The patch of target this nanobody covers is a mixed one. There is a greasy stretch of methionine, leucine and isoleucine, and around it sit charged residues of both signs, with a loop of glycine, serine, methionine, tryptophan and proline along one side. The target is a DUF2591 domain-containing protein, possibly one domain of it, and this is the chain we are looking at: MTKIKTSELTGKALDWAVAVALGHEVKVRGWQDITDTLDPVEDAEMIAFHRERKTVRVSARQLPGSGMWPNPKYSTDWAQGGPIIEREEIGFFQKKDEGYCQAAKPGAEFVRRGPTPLIAAMRCFVASKLGDEVDVPEELL

The binder is a single-domain antibody, and this is where it starts: QVQLQESGGGLVQPGGSLRLSCAASGSKVSKMYVGWYRQPPGKQREWVATINIGGNTDYADSVKGRFAISRDNAKNTVYLQMNDLKPEDTAVYYCNADYFLLESWGQGTQVTVSS

Predicted structure:
Amino acid sequence: MTKIKTSELTGKALDWAVAVALGHEVKVRGWQDITDTLDPVEDAEMIAFHRERKTVRVSARQLPGSGMWPNPKYSTDWAQGGPIIEREEIGFFQKKDEGYCQAAKPGAEFVRRGPTPLIAAMRCFVASKLGDEVDVPEELL
Amino acid sequence: QVQLQESGGGLVQPGGSLRLSCAASGSKVSKMYVGWYRQPPGKQREWVATINIGGNTDYADSVKGRFAISRDNAKNTVYLQMNDLKPEDTAVYYCNADYFLLESWGQGTQVTVSS
């Protein structure tokens, strides 16, 4: 685990932090975690694909025991991030000329910036729940 | 790349039934964890049901006894049989597949339960 500023979270690390802030059960799955379940002959192309890419994935589930471990995409998928923005009353604006978006909760609280509205808003949400720094698995960095 | 297509949504009265289908292509559903999720209007996507590679099933408490997930390997399709539908079941329903870390979502099918 590595401590990261919420203002700098992006990609898988940001989506991890959002899932933690939602109180979901989280883990990292890597290509090495699945190689024992693959047939080295029948699944050779799949094994080669993951080995070459060194696949690493955030996995999060809302309920213990659900059996599913979907990959959260809060910072890139409006269907996932939009409800958080609405529920938390996060406002944002875009400064296209300056290349950033800014997000905050009411009263200009937990101000965060990012290259997209979703990234800025998810950083704002994480800061509001977990503070200015969060622990993130090193595999996600 | 695994691709998923949901179908079978529609408008139904309370107490009615629907069967959703999730047709997969690109690989066999027998090698996947497949789940159904739903997203009610303005709310976060929530887990509904799962069928694992071995065919074992599990359900969210809110749908136990009313919904049944099943798999037809010959048609490469996973089903969600929804019985005794209630207004709170109104949502866009998505299927999700995990094929050895290759995740896919369908585009969703609308289910509306209204009198």

Both chains are numbered straight through from their first residue, so the binder's numbers are not a standard antibody scheme. And please keep this in mind throughout: every structure and every binding effect here comes out of a computer, not an experiment.

Let me walk you across the starting interface. CDR3 does much of the work. Binder Leu101 sits against target Arg29, Gly30, Ile34 and Thr55, and its backbone hydrogen-bonds to Arg57. Next to it, binder Phe100 lies on target Ile34, Leu38 and Met46, binder Tyr99 touches Met46, and binder Leu102 touches Met46 and His50. Binder Asp98 forms a salt bridge with target Arg29. From CDR1, binder Lys31 pairs with target Glu42 and Asp43. On the loop side, binder Thr50, Trp47, Tyr37 and Asn96 all meet target Met68, and binder Glu103 reaches Pro70 and Asn71. This is our first parent, and each design is compared with the parent of the moment.

We begin in CDR2, with one swap, Asn56 to Gly. The model says it leaves the interface with the target intact, about level with the parent, so the parent stays. Binder residue 56 has no lasting contact with the target either before or after. Removing a side chain that touches nothing would be expected to cost little, and that fits.

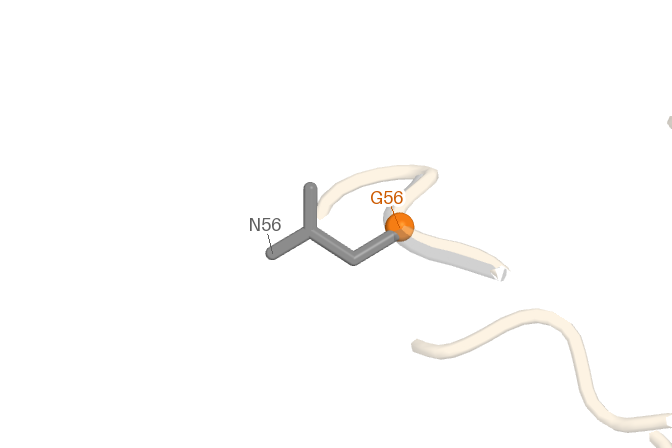
Asn56 to Gly in close-up, old side chain gray and new one orange; target residues are drawn in blue in these views, but here none is close enough to show. Only one of the repeated predictions is pictured each time, with dashes for its possible hydrogen bonds; the discussion ignores those that don't recur across predictions.

The next design carries three swaps: Lys31 to Met, Asn96 to Ser and Tyr99 to Thr. Applied to this binder, they are predicted to yield a far looser binder of the target, and the parent stays. In the parent, Lys31 holds target Glu42 and Asp43, Asn96 rests on Met68, and Tyr99 covers Met46. The model can't settle on a placement for the new version, so we have no new contacts to read. Methionine can't carry lysine's charge, which may be part of the loss, but three swaps came together and none can be blamed alone.

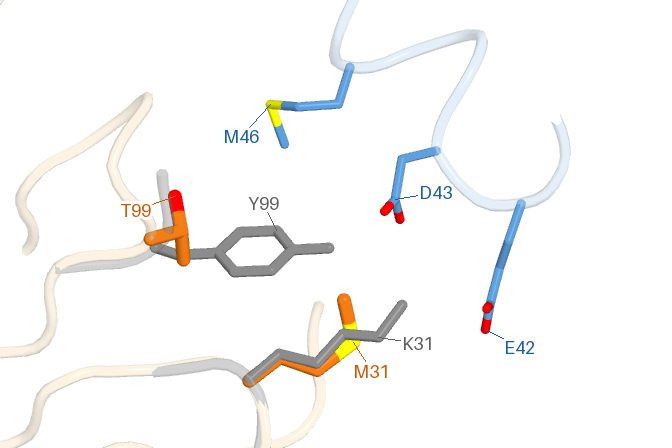
Lys31 to Met and Tyr99 to Thr, with the variant laid onto the earlier design's pose, near target Glu42, Asp43 and Met46.

Now Lys31 to Asp, Phe100 to Val and Leu101 to Pro, all in one design. My annotation reads: probably a much worse binder, by prediction. The parent is unchanged. Lys31 faces two acidic target residues, so an aspartate there puts negative against negative. Phe100 and Leu101 sit in the greasy centre, and both backbones hydrogen-bond to the target, Phe100 to His50 and Leu101 to Arg57. Proline has no backbone N–H to offer, which may matter too. The model finds no dependable placement, and the shares of blame stay unknown.

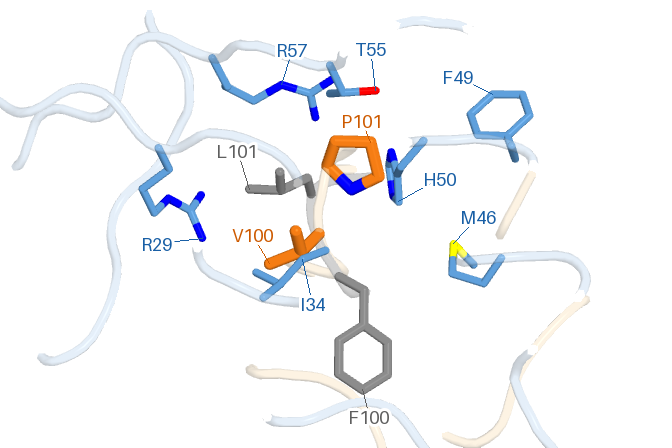
Phe100 to Val and Leu101 to Pro, with the variant laid onto the earlier design's pose, near target Arg29, Ile34, Met46, His50 and Arg57.

Staying at that central position, a single swap: Phe100 to Leu. The model says it leaves the interface with the target intact, and it ranks about the same, so phenylalanine remains in the parent. The new leucine still covers target Ile34, Leu38 and Met46, adds a touch on Asp43, and keeps the backbone hydrogen bond to His50. Next door, binder Leu101 loses Thr55. Leucine is also large and greasy, which probably explains why the exchange comes out even.

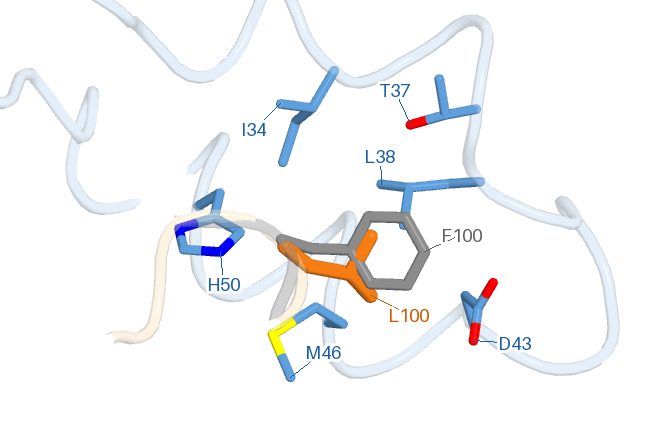
Phe100 to Leu in close-up, with target Ile34, Leu38, Asp43, Met46 and His50.

One residue back in CDR3, again alone: Tyr99 to Phe. Applied to this binder, the swap is predicted to yield a far looser binder, and the parent keeps its tyrosine. All that changes chemically is one hydroxyl group. Yet the only contact Tyr99 makes in this parent is with target Met46, which a phenylalanine could also touch. So the contacts don't explain a loss this large, and the variant has no reliable placement to help us.

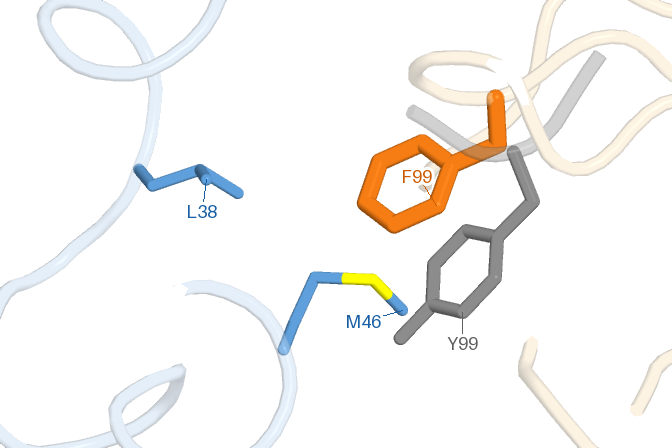
Tyr99 to Phe, with the variant laid onto the earlier design's pose, near target Leu38 and Met46.

The same Tyr99 to Phe comes round again, joined by Lys31 to Asp and Leu102 to Trp. The note beside this design: probably a much worse binder, as the model sees it. The parent holds. We have just seen Tyr99 to Phe fail by itself, so that swap could be enough. Leu102 sits on target Met46 and His50 in the parent, and tryptophan is much bulkier, but with no trustworthy pose this design can't tell us what either of the other swaps does.

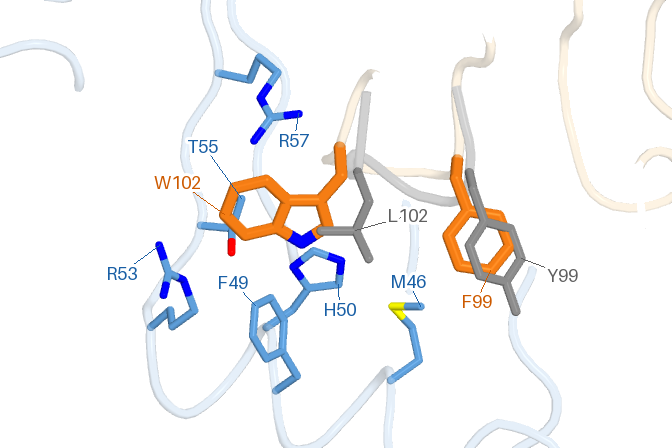
Leu102 to Trp and Tyr99 to Phe, with the variant laid onto the earlier design's pose, near target Met46, Phe49, His50, Thr55 and Arg57.

Over to CDR2, and one swap, Thr50 to Ala. The model says this strengthens the interface with the target, a plain gain, so alanine is carried forward and we have a new parent. The threonine hydrogen-bonds to the backbone of target Ser66 and rests on Met68; the alanine keeps only Met68. On paper a hydrogen bond is lost, so the listed contacts don't account for the improvement.

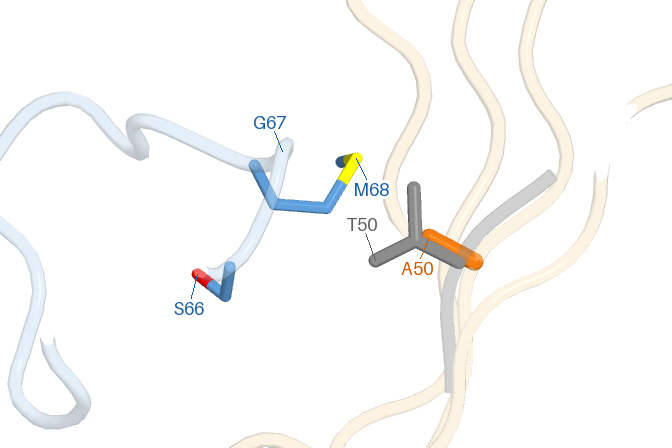
Thr50 to Ala in close-up, with target Ser66, Gly67 and Met68.

On this alanine parent, three CDR3 swaps go in: Asn96 to Ser, Asp98 to Asn and Tyr99 to Phe. Together they are predicted to yield a far looser binder of the target, and the parent stays. In the parent, Asp98 now pairs with both Arg29 and Arg57 on the target. Asparagine is similar in size but has no charge, so that pairing can't survive as a salt bridge. But Tyr99 to Phe, which failed alone on the first parent, is here as well, so the aspartate isn't cleanly tested.

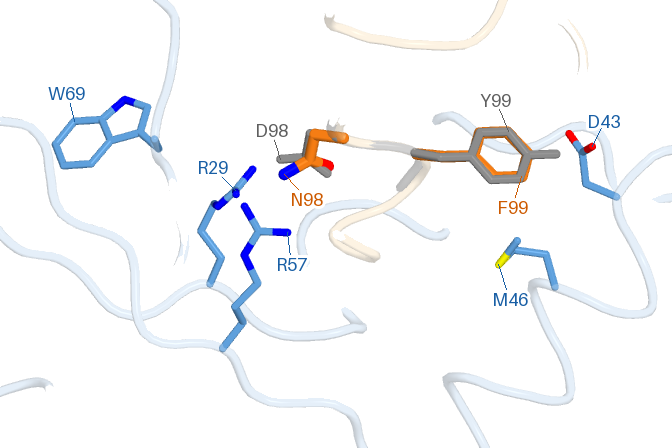
Asp98 to Asn and Tyr99 to Phe, with the variant laid onto the earlier design's pose, near target Arg29, Asp43, Met46 and Arg57.

Here is a clean test of the neighbouring position: Leu101 to Phe, nothing else. Annotation: probably a much worse binder, on the model's reckoning. Leucine stays in the parent. It sits among target Arg29, Gly30, Ile34 and Thr55, with its backbone bonded to Arg57. Phenylalanine is just as greasy but larger, so my inference is that this site has little room to spare. The model offers no firm placement that would confirm it.

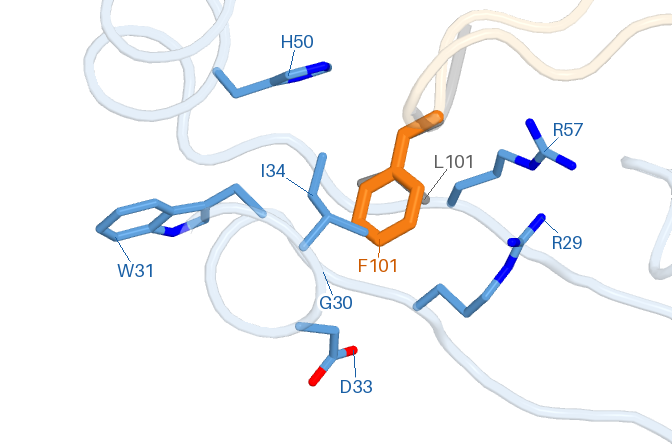
Leu101 to Phe, with the variant laid onto the earlier design's pose, near target Arg29, Gly30, Trp31, Ile34, His50 and Arg57.

Back to CDR2 for Gly54 to Lys, on its own. The model says it leaves the interface with the target intact, about equal to the parent, so glycine stays. Neither the glycine nor the lysine has a lasting contact. Elsewhere things trade: binder Gln44 picks up a hydrogen bond to target Arg87, and Ile53 and Tyr99 reach Thr37, while Phe100 and Leu101 lose their backbone hydrogen bonds to His50 and Arg57, and Leu101 also leaves Ile34. Those gains and losses may roughly cancel.

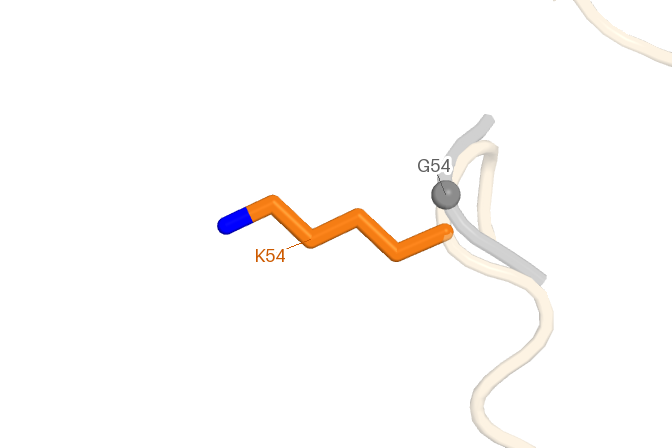
Gly54 to Lys in close-up; no target residue is close enough to be drawn.

The next design combines Gly35 to Met in CDR1 with Phe100 to Val and Leu101 to Asp in CDR3. Applied to this binder, the trio is predicted to yield a far looser binder, and the parent stands. This time there are contacts to read. Val100 still covers the greasy patch and keeps its backbone bond to His50. Asp101 gains a salt bridge with target Arg57 and a hydrogen bond to Asn71, but gives up Arg29, Gly30 and Ile34. Residue 35 makes only marginal contact either way. The whole binder shifts, and Tyr37 lets go of Met68. A charged side chain is a poor stand-in for a greasy one, which may be part of it, though the trio can't be separated.

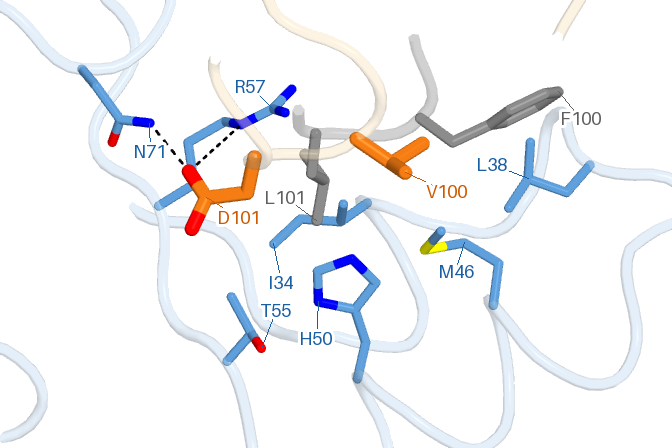
Leu101 to Asp and Phe100 to Val in close-up, with target Ile34, Leu38, Met46, His50, Arg57 and Asn71.

Now Ala50 back to Thr, with Ile53 to Thr and Leu102 to Glu. The note: probably a better binder, a plain predicted gain. All three go forward, and this is the new parent. Thr50 regains its bond to the backbone of target Ser66 and still touches Met68. Residue 53 has no lasting contact before or after. Glu102 keeps Met46 and hydrogen-bonds to His50, where the leucine had only touched it. Tyr99 now reaches Leu38 and hydrogen-bonds to Asp43. Against that, Phe100 and Leu101 lose their backbone bonds to His50 and Arg57. The new polar contacts may help, but the gain belongs to the trio, not to any one swap.

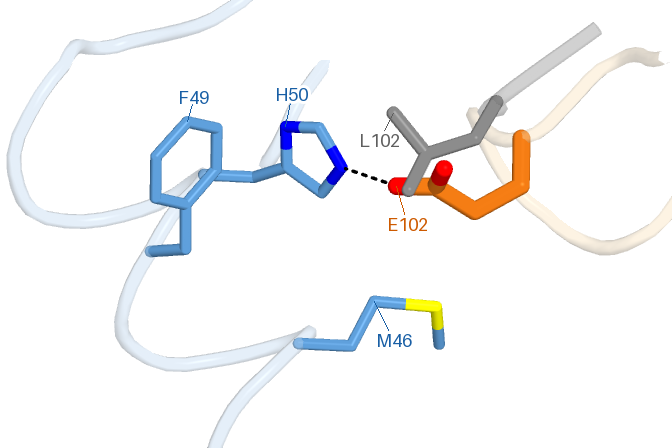
Leu102 to Glu in close-up, with target Met46, Phe49 and His50.

On this parent, the next design takes Tyr33 to Ser, Asp98 to Lys and Tyr99 to Trp. The model says they greatly weaken the interface with the target, and the parent is kept. Tyr33 touches target Gly67, Asp98 pairs with Arg29 and Arg57, and Tyr99 holds Asp43. Lysine at 98 would set positive against two positive arginines, a likely contributor. The other two swaps may cost something as well; with no settled pose, we can't divide it up.

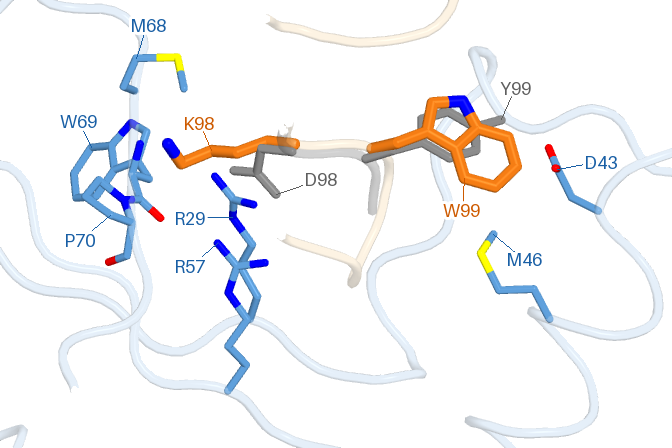
Tyr99 to Trp and Asp98 to Lys, with the variant laid onto the earlier design's pose, near target Arg29, Asp43, Met46, Arg57 and Trp69.

Another three together: Thr50 to Tyr, Asn96 to Met and Leu101 to Ser. In this binder they are predicted to yield a far looser binder of the target, so the parent stays. Leu101 now lies against target Arg29, Gly30, Trp31, His50 and Thr55, and serine is too small and polar to fill the same space. Tyrosine at 50 is far larger than threonine. Either could hurt, and so could the change at 96, and the model gives no dependable arrangement to choose between them.

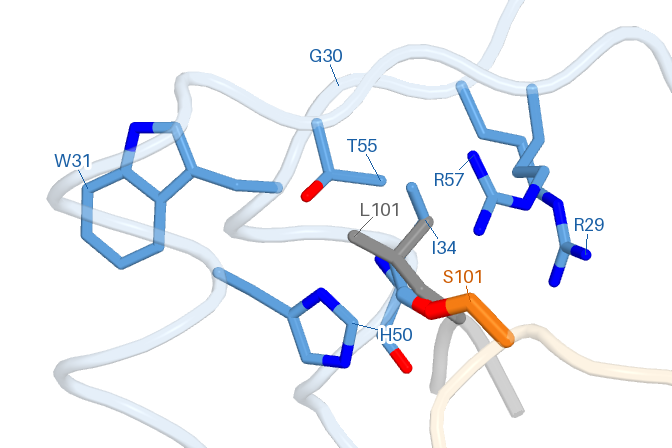
Leu101 to Ser in close-up, with target Arg29, Gly30, Trp31, Ile34, His50 and Thr55.

Leu101 by itself once more, this time to Glu. Annotation: probably a much worse binder, in the model's view. The leucine stays. Since this swap stands alone, the predicted loss is its own. It puts a charge where a greasy side chain had been lying against Trp31 and its neighbours, and the likely reading is that nearby arginines don't make up for that. Again, no firm placement comes out.

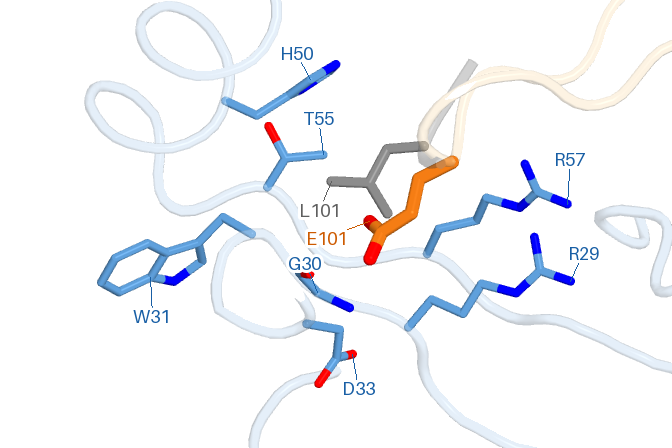
Leu101 to Glu, with the variant laid onto the earlier design's pose, near target Arg29, Gly30, Trp31, His50, Thr55 and Arg57.

Next, Lys31 to Asn, Asp98 to Leu and Glu102 to Leu. The model says this greatly weakens the interface with the target, and the parent is unchanged. All three swaps replace a charged side chain with a neutral one. In the parent, Lys31 pairs with target Glu42 and Asp43, Asp98 with Arg29 and Arg57, and Glu102 hydrogen-bonds to His50. Losing charge opposite charge is a reasonable explanation for the group, but not a verdict on any one member.

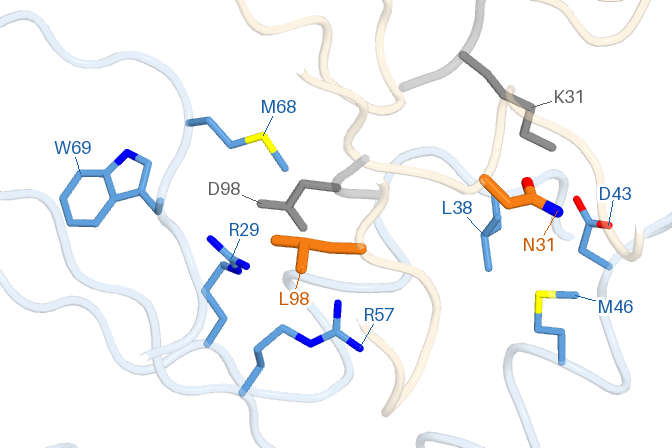
Asp98 to Leu and Lys31 to Asn in close-up, with target Arg29, Asp43, Met46, Arg57 and Trp69.

This design has Asp98 to Glu, Phe100 to Val and Leu101 to Tyr. Applied to this binder, they are predicted to yield a far looser binder, and the parent stays. Glutamate keeps the negative charge but is longer. Valine is smaller than the phenylalanine that covers Trp31, Ile34, Leu38, Met46 and His50. Tyrosine is bulkier than leucine, and at 101 that may be the trouble, given that phenylalanine failed there alone. The pose is unresolved, so that stays a suspicion.

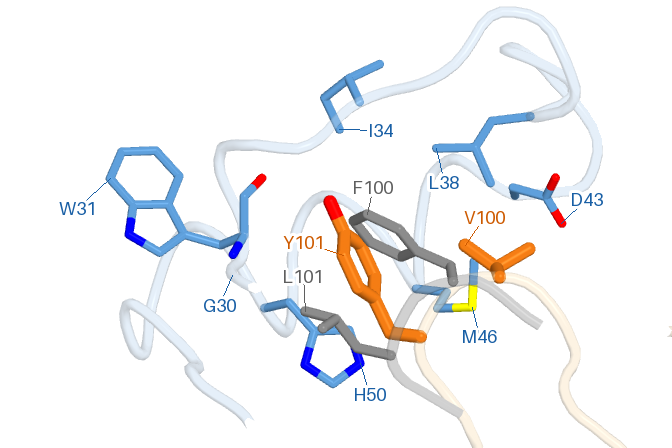
Phe100 to Val and Leu101 to Tyr, with the variant laid onto the earlier design's pose, near target Gly30, Trp31, Ile34, Leu38, Met46 and His50.

And then Tyr33 to Asp, Thr53 to Ile and Leu101 to Phe. The note: probably a much worse binder, again a prediction. The parent stays. Leu101 to Phe already failed alone on an earlier parent, so its extra size may well be enough here too. Tyr33 gives up its place on target Gly67, and residue 53 had no lasting contact to lose. What those two add can't be told.

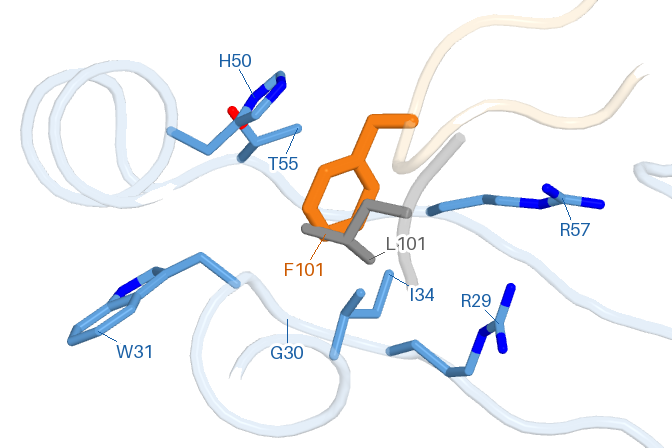
Leu101 to Phe in close-up, with target Arg29, Gly30, Trp31, Ile34, His50 and Thr55.

So the best design overall is the parent we are holding, with threonine at 50 and 53 and glutamate at 102. It is predicted to be far better than the start, and the model is moderately confident of its interface. Compared with the starting chain, only 53 and 102 differ, because 50 went to alanine and came back. Here it is in full: QVQLQESGGGLVQPGGSLRLSCAASGSKVSKMYVGWYRQPPGKQREWVATINTGGNTDYADSVKGRFAISRDNAKNTVYLQMNDLKPEDTAVYYCNADYFLEESWGQGTQVTVSS

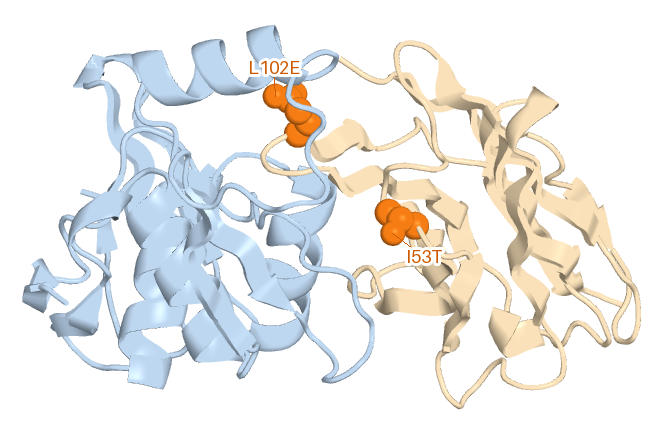
The whole final complex, target pale blue and binder pale orange, with the side chains that differ from the start as orange spheres.

What does this target want from a binder, then, as far as the predictions go? At the centre, they favor leucine at binder 101, against target Arg29, Gly30, Trp31, His50 and Thr55. Phenylalanine and glutamate each fail there alone, and every other replacement sits in a failed group, so avoid extra bulk and charge. At 100 they favor a large greasy side chain over Ile34, Leu38 and Met46. Leucine matches phenylalanine on the starting design, while valine appears only in failed groups. At 99, keep tyrosine: losing just its hydroxyl is predicted to be very costly, and in the best design it hydrogen-bonds to Asp43.

Around that centre, the predictions favor matching charge with charge, more tentatively, since these positions only ever change in company. That means a positive side chain at 31 facing Glu42 and Asp43, and a negative one at 98 facing Arg29 and Arg57, with aspartate the only residue there in any design that holds up. Glutamate at 102, bonded to His50, belongs to a winning group, and so does threonine at 53, whose part is unexplained. Tyr33 on Gly67 and Asn96 on Met68 are worth keeping for now, though neither is tested alone.

Position 50 calls for something small beside Met68. Alanine beats threonine on the starting design, yet threonine returns in the winning trio, so the choice seems to depend on its surroundings. And 54 and 56, which don't touch the target, look free to vary, with little to gain from the swaps tried.